# Fitting a minibinder to the sulfurtransferase SufU

The surface in question belongs to SufU, a zinc-dependent sulfurtransferase. One side is a helix near the N-terminus, where greasy side chains sit among acidic and polar ones. Beside it lie several loops and the starts of other helices, offering exposed backbone and an arginine. A helical minibinder of 67 residues covers this patch.

The target sequence: MDLSDIYTELIMEHNSSSRNKRHIDRPNMVLKGRNPSCGDEIEIELKVEDNVVKDAAFTGVGCAISQASTSMMIDLIKEKPVSEVEDLINTFLGMIKREITDDEKLEVLDEAAALKNISNMPARVKCAVLSWHTLDDGLKDKE

The starting binder: NLKDEILAALEKVVAGEITDEEFIEVYRQQVEKYGDKDMVKNKFLVYMSLNLPHEQLARLDKKVKAQ

This is the structural model for those sequences.
């Protein structure tokens, strides 16, 4: 099996799954992101307690890439300290910009590393990063 | 297989060899053939996102989701 096929299957799994596309009970952060060029609109709900992301989920509409990327992000950030989440965001964005290419550094992204080759598709980059930028902006505004 | 059928249809619709409506008919035919609408729809939406120019993706994504 080709490694690109494995990455495509991960994207398909996250795009089809509803486990992260939901509302959470009593979120204390609700973040909205919009990509005006293609009409992607996402909403991220978080419950952050004691600087840890206790729960997270998203809703909204968008292309398969934005939906899968958001689902992968939700899986990655749950139960993590906010400072670690900020590091993960910087690592993901660095991967997409081709600023971080070292596979050892990218291992922390787990399944989200499947989106690495989206950097070859400039029109899809905005789809892939929308939720990560939305979260980054939201976490910085709370400080 | 389903992957090959999707990629062939995408190549044709990008090249203008089939219309949007003909592409949607390929989608419907694959749903009927495999009998699993959610699986077929997911594969179409992902391969479309990976292979279509931006404006064509925006147009066809809406049409597939409306099915």
């Amino acid at each position: 099996m080709d490694l690109s096929d494995i990455y495509t299957e991960l994207i398909m799994e996250h795009n089809s799954s509803s486990r992260n596309k939901r509302h959470i009970d009593r979120p204390n952060m609700v973040l909205k992101g919009r990509n005006p060029s293609c009409g992607d609109e996402i909403e991220i709900e978080l419950k952050v307690e004691d600087n840890v992301v206790k729960d997270a989920a998203f809703t909204g509409v968008g292309c398969a890439i934005s939906q899968a990327s958001t689902s992968m992000m939700i899986d990655l950030i749950k139960e993590k300290p906010v400072s670690e989440v900020e590091d993960l965001i910087n690592t993901f964005l660095g991967m997409i910009k081709r600023e971080i290419t070292d596979d050892e550094k990218l291992e922390v992204l787990d399944e989200a590393a499947a989106l690495k080759n989206i950097s070859n598709m400039p029109a899809r980059v905005k789809c892939a990063v929308l939720s990560w930028h939305t979260l980054d902006d939201g976490l910085k505004d709370k400080e | 297989n389903l992957k090959d059928e999707i990629l062939a249809a995408l190549e044709k619709v990008v090249a203008g060899e089939i219309t949007d409506e003909e592409f949607i008919e390929v989608y419907r035919q694959q749903v009927e053939k495999y009998g699993d609408k959610d699986m077929v729809k997911n594969k179409f939406l992902v391969y479309m996102s990976l292979n279509l120019p931006h404006e064509q993706l925006a147009r066809l994504d809406k049409k597939v989701k409306a099915q």

Every structure and outcome here is a computer prediction, with no lab measurement behind it.

At the start, the binder's third helix lays Asn42, Lys43, Val46 and Tyr47 around the target's Met12, while Ser49 and Leu50 meet the target's Ile65. The binder's fourth helix reaches the target loops carrying Cys38 and Gly62. Each round alters the working design, meaning the best one so far.

## S49Y

Does S49Y weaken or strengthen predicted binding? It weakens it sharply. The binder's Ser49, in helix 3, rests against the target's Ile65 and hydrogen-bonds through its backbone to the target's Arg124. With tyrosine, no reliable binding arrangement emerges, perhaps because the ring needs more room than this spot offers.

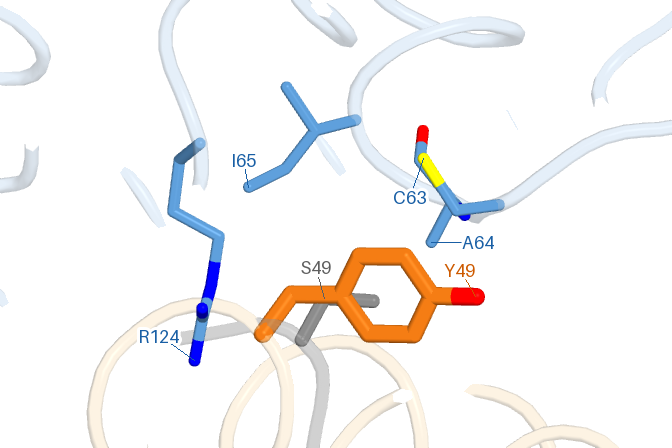
S49Y beside the target's Ala64, Ile65 and Arg124, with the old side chain in gray, the new one in orange and target residues in blue. Throughout, dashed lines are the polar contacts of just the one model drawn; the description keeps to bonds found in a majority of the models.

## Y47I

Does Y47I improve recognition of the target? No, predicted recognition worsens. Tyr47, also in binder helix 3, lies against the target's Thr8 and Met12, and the isoleucine variant cannot be placed with confidence. A short, branched side chain probably covers that surface less well than a broad ring.

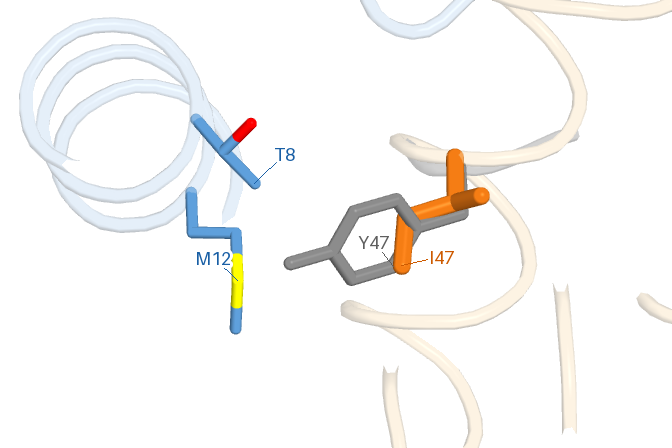
Y47I with the target's Thr8 and Met12.

## S49R

A basic question, but what does S49R do to affinity? It is predicted to reduce it greatly. Serine's fit against the target's Ile65 gives way to an uncertain complex. Arginine would bring positive charge near the target's Arg124, though bulk is the simpler explanation, since it also accounts for tyrosine.

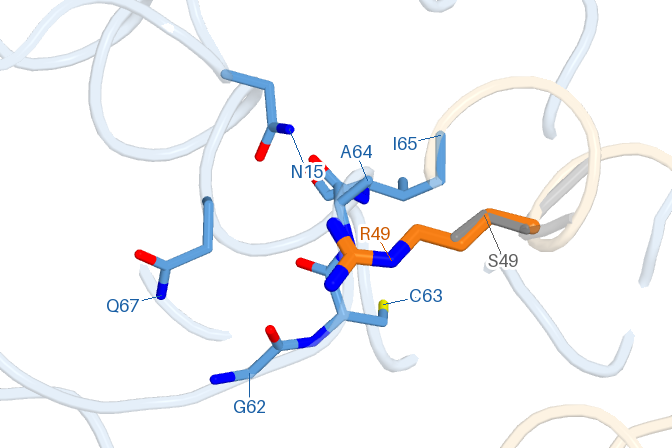
S49R, laid onto the earlier design's pose, near the target's Asn15, Cys63, Ala64 and Ile65.

## L52E

Is binding weaker or stronger with L52E? Much weaker, in the prediction. The binder's Leu52 sits in the loop between helices 3 and 4, and its backbone hydrogen-bonds to the target's Arg124. Glutamate might seem a natural partner for arginine, yet the variant finds no dependable position. Leucine may help shape the loop that presents this backbone.

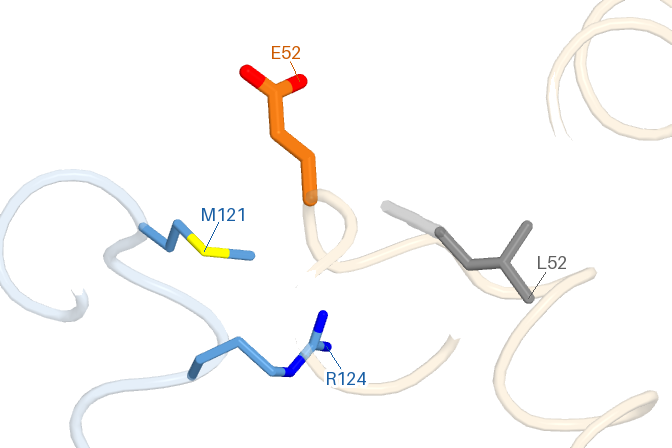
L52E, laid onto the earlier design's pose, with the target's Met121 and Arg124.

## P53Q

Does P53Q bring better recognition? Yes, computed recognition improves. In the same binder loop, Pro53 only grazes the target's Arg124, and Gln53 just brushes the target's Ala123. The larger changes happen nearby: the binder's His54 settles against Ala123 and gives up its hydrogen bond to the target's Ser37 backbone, while the binder's Leu57 eases away from Arg124.

Removing proline's ring may let the loop adjust, though these contacts do not clearly explain the gain. P53Q enters the working design.

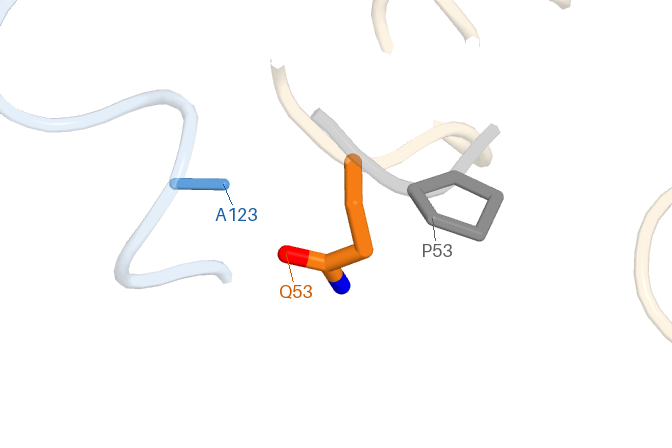
P53Q next to the target's Ala123.

## L57Y

What does L57Y do to affinity? It lowers the predicted affinity. Leu57, in binder helix 4, only skims the target's Cys63 and Arg124, whereas tyrosine presses against both. But the binder's Ser49 loses its hydrogen bond to the target's Ala64 backbone, present in the working design, and the backbones of Ser49 and Leu52 both let go of Arg124. The extra contact seems a poor trade for those bonds, so leucine stays.

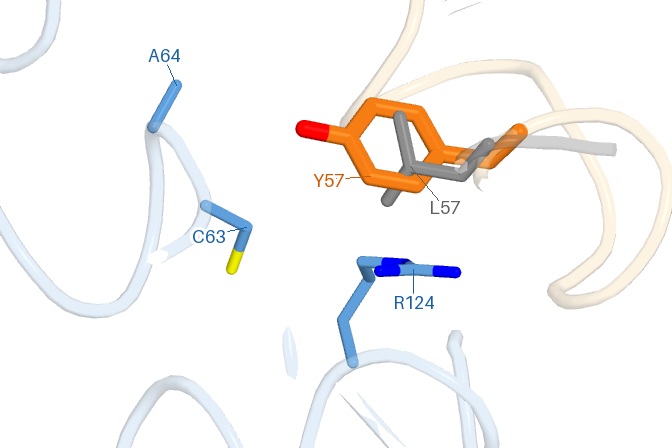
L57Y with the target's Cys63, Ala64 and Arg124.

## K3A/L52F

Does K3A/L52F weaken or strengthen binding? Modelled binding weakens severely. Alanine cannot keep the salt bridge from Lys3, in binder helix 1, to the target's Asp5. Phenylalanine keeps position 52 hydrophobic but enlarges a residue whose backbone holds the target's Arg124. The resulting complex is uncertain, and either substitution could be responsible.

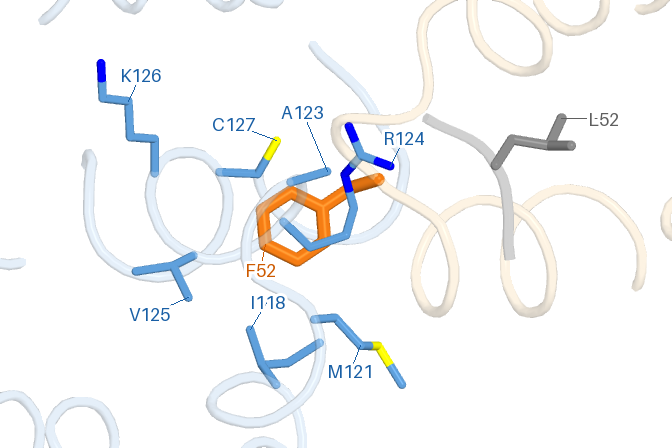
L52F, laid onto the earlier design's pose, near the target's Ile118, Met121, Ala123 and Arg124.

## K43D/S49W

Is the target better recognized with K43D/S49W? No, predicted recognition is far worse. The binder's Lys43 leans on the target's Met12, and aspartate would put a short, negative side chain near the target's Glu9. Tryptophan replaces the little serine tucked against the target's Ala64 and Ile65. No convincing arrangement survives, which fits crowding at position 49 without isolating it.

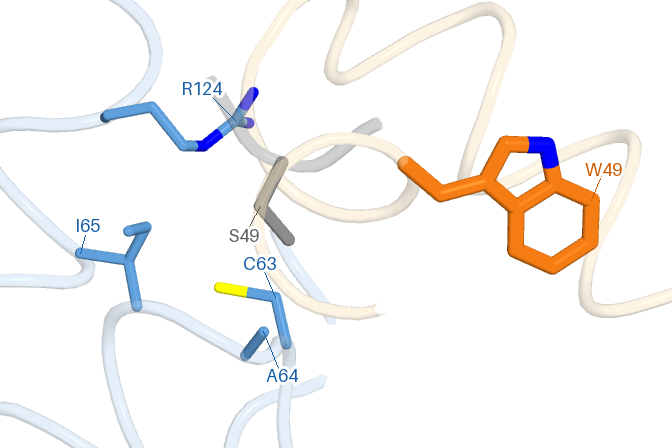
S49W, laid onto the earlier design's pose, with the target's Cys63, Ala64, Ile65 and Arg124.

## K3Y/Y47F

Where does K3Y/Y47F leave affinity? Far lower, by prediction. The binder loses the charge that pairs with the target's Asp5, along with the hydroxyl on the ring that covers the target's Thr8 and Met12. Its placement becomes unreliable. Y47F looks mild, but this pairing cannot tell us whether it is harmless.

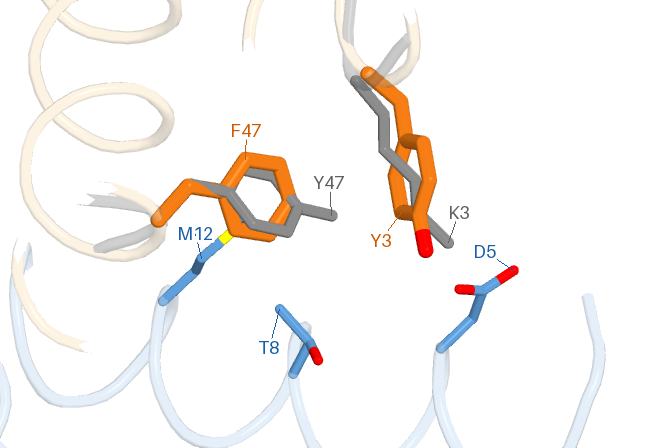
K3Y/Y47F, laid onto the earlier design's pose, with the target's Asp5, Thr8 and Met12.

## K3N/L50Y

Does K3N/L50Y loosen or tighten binding? It is expected to loosen it greatly. Neutral asparagine cannot form a salt bridge with the target's Asp5. In binder helix 3, Leu50 nestles against the target's Ile65 and Met121, a greasy spot that may not suit a larger ring with a polar tip. The variant has no trustworthy docking position, and the two effects cannot be separated.

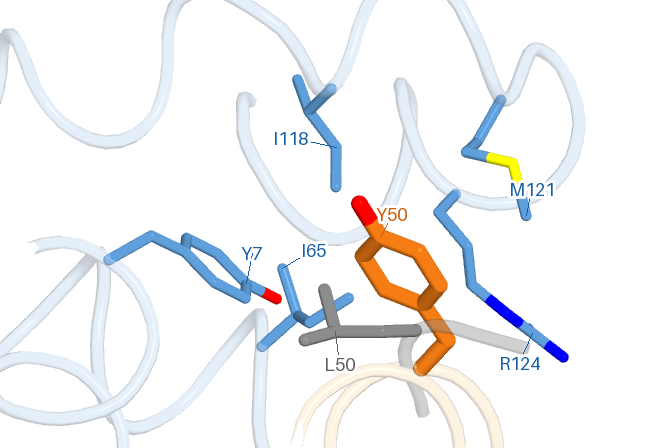
L50Y among the target's Tyr7, Ile65, Ile118, Met121 and Arg124.

## K3Y/K43R

Does K3Y/K43R improve recognition? No, modelled recognition falls steeply. Arginine preserves the length and charge of the binder's Lys43 beside the target's Met12, while tyrosine again removes the partner for the target's Asp5. The complex is left unresolved. Suspicion falls on losing Lys3, although it has not been changed alone.

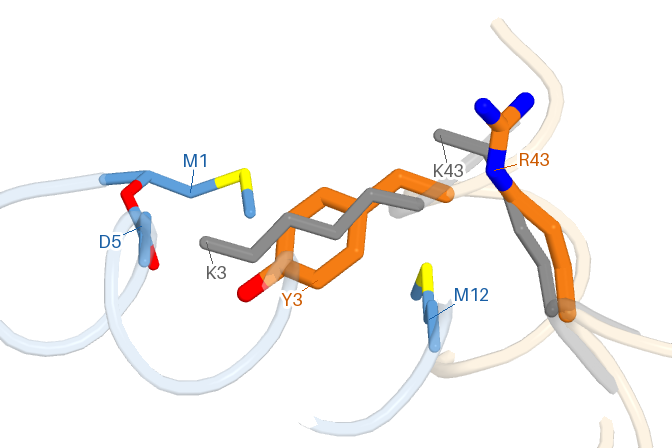
K3Y/K43R with the target's Met1, Asp5 and Met12.

## K43P/H54E

How does affinity respond to K43P/H54E? The predicted value drops a long way. Proline removes the long side chain against the target's Met12 and is liable to disturb binder helix 3. Glutamate replaces His54 of binder helix 4, which now touches the target's Ala123 and hydrogen-bonds to Arg124. With no well-defined complex, the proline is a plausible cause, but glutamate may contribute.

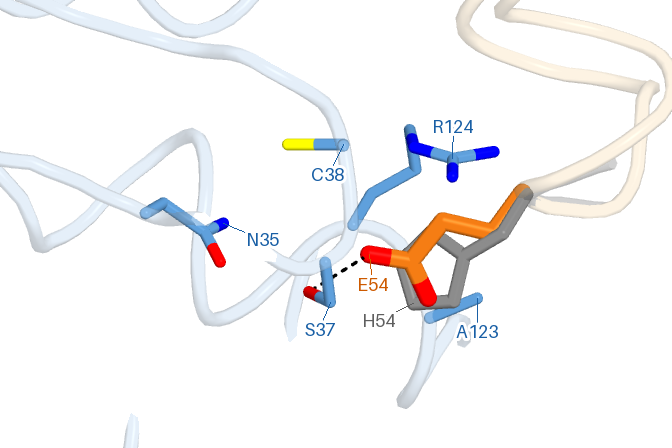
H54E near the target's Ser37, Cys38, Ala123 and Arg124.

## K43R/H54N

Does K43R/H54N weaken or strengthen binding? It strengthens predicted binding. The binder's Arg43 lies against the target's Met12, as lysine did. Its Asn54 keeps the hydrogen bond to the target's Arg124 but rests against Ser37 in place of Ala123, so a compact amide may suit this polar corner.

Neither substitution can claim the gain alone, and both join the working design. Arginine is evidently acceptable at 43 here, which adds to the suspicion about K3Y.

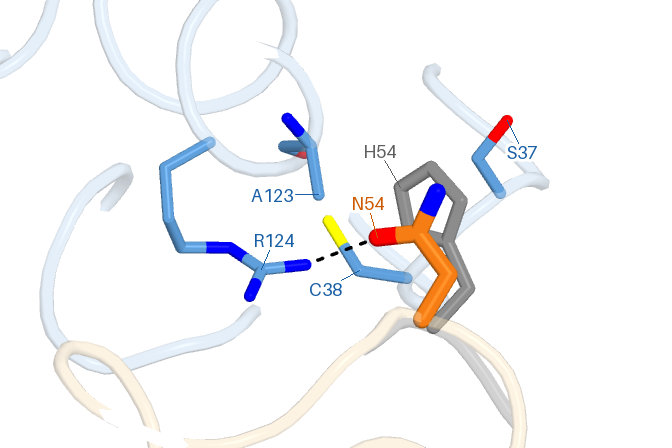
H54N with the target's Ser37, Cys38, Ala123 and Arg124.

## A58R

Does A58R give better recognition of the target? No, computed recognition is much worse. Neither alanine nor arginine at this position in binder helix 4 makes a lasting contact with the target, and the variant adopts a different pose. Local contacts do not explain the shift. The working design keeps Ala58.

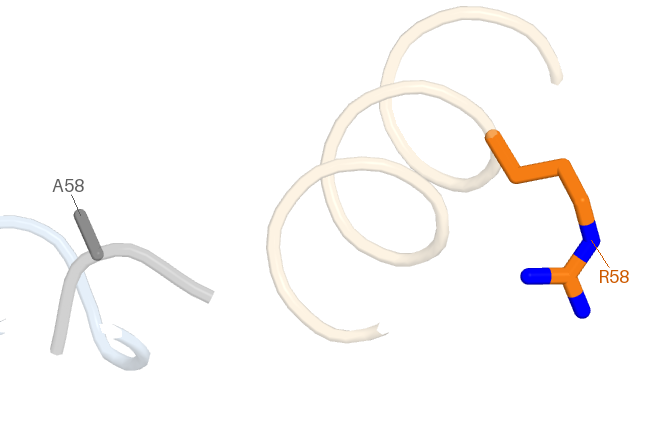
A58R, with the old binder laid onto the new pose and no target residue close enough to draw.

## R43A/S49D

What happens to affinity with R43A/S49D? It is predicted to fall heavily. Alanine strips away the binder side chain lying along the target's Met12. Aspartate is only modestly larger than serine, but it puts a negative charge by the target's Ile65 and the Ala64 backbone, where shedding water could be costly. The binder's position becomes doubtful, and either change may be the reason.

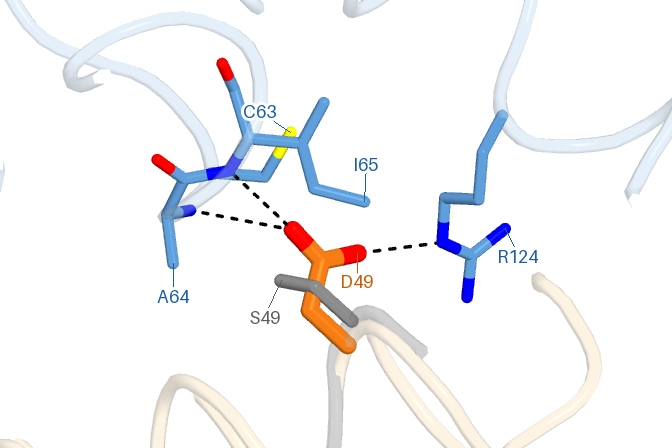
S49D with the target's Cys63, Ala64, Ile65 and Arg124.

## S49Q/L52E

Is binding weaker or stronger with S49Q/L52E? Far weaker, according to the prediction. Both binder positions offer backbone hydrogen bonds to the target's Arg124, and after the change no clear arrangement is found. L52E was already damaging alone in an earlier design, so this says little about glutamine, except that it provides no rescue.

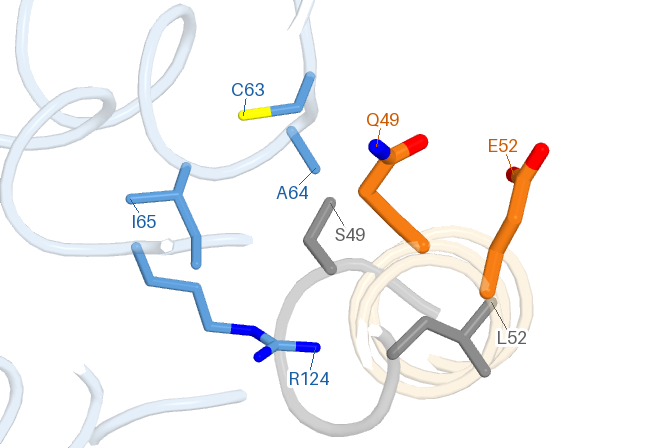
S49Q/L52E with the target's Cys63, Ala64, Ile65 and Arg124.

## Q53P/A58R

Does Q53P/A58R improve recognition? Yes, predicted recognition improves. The binder's Gln53 only brushed the target's Ala123 and Arg124, and the restored proline makes no lasting contact. Where Ala58 reached nothing, Arg58 now hydrogen-bonds to the target's Ser37 backbone and lies against Ser37 and Cys38. Elsewhere, the binder's Arg43 gains a salt bridge with the target's Glu9.

This variant differs from the A58R variant only at position 53, so the loop residue matters greatly when arginine is present. Proline may hold helix 4 where Arg58 can reach the target. Both substitutions are kept.

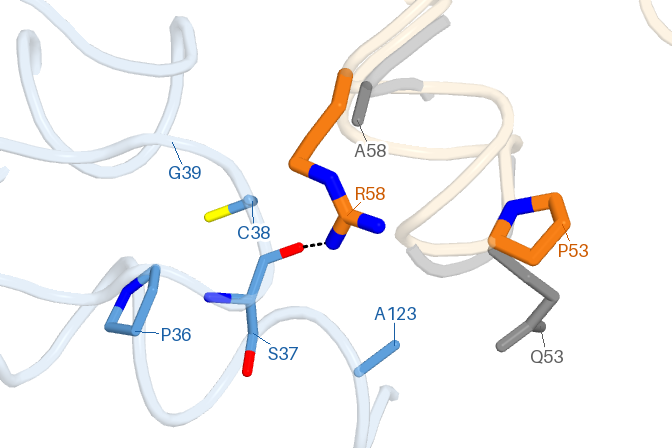
Q53P/A58R with the target's Pro36, Ser37, Cys38, Gly39 and Ala123.

## The resulting design

The best design overall carries K43R/H54N/A58R, with position 53 back at its original proline. It is predicted to bind far better than the starting binder, and its interface is modelled with confidence.

Its sequence: NLKDEILAALEKVVAGEITDEEFIEVYRQQVEKYGDKDMVKNRFLVYMSLNLPNEQLRRLDKKVKAQ

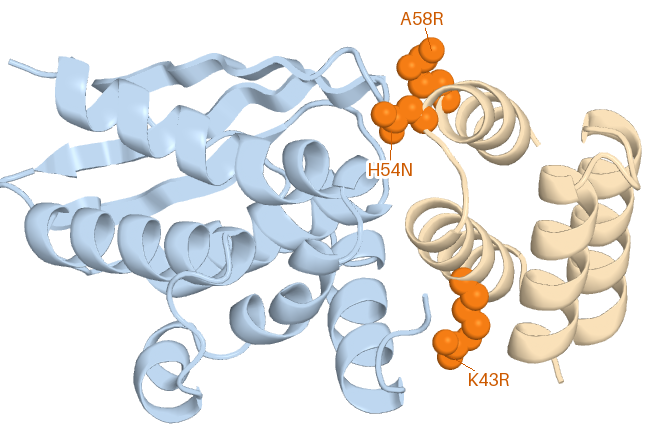
The whole final complex, with the target in pale blue, the binder in pale orange and side chains that differ from the start as orange spheres.

## What SufU wants from a binder

The predictions favor a helix that surrounds the target's Met12. On the binder, that means polar Asn42, which hydrogen-bonds to Asn15 and the Met12 backbone, beside hydrophobic Val46 and the broad ring of Tyr47. Leu50 extends the greasy contact to the target's Leu3, Ile65 and Met121. Long, positive side chains at binder positions 3 and 43 meet the target's Asp5 and Glu9. Every variant lacking Lys3 fares badly, although each also carries another substitution.

Near the target's Ala64 and Arg124, the predictions favor small, neutral Ser49 and the original Leu52, with their backbone hydrogen bonds to Arg124 intact. Along binder helix 4, they favor polar side chains: Asn54 for the target's Arg124, Arg58 for the Ser37 backbone, and Lys65 for the Gly62 backbone.

They argue against bulk at binder position 49, isoleucine at 47, glutamate at 52 and tyrosine at 57. They also warn against judging a substitution apart from its neighbors, since Arg58 fares well with proline at 53 and poorly with glutamine.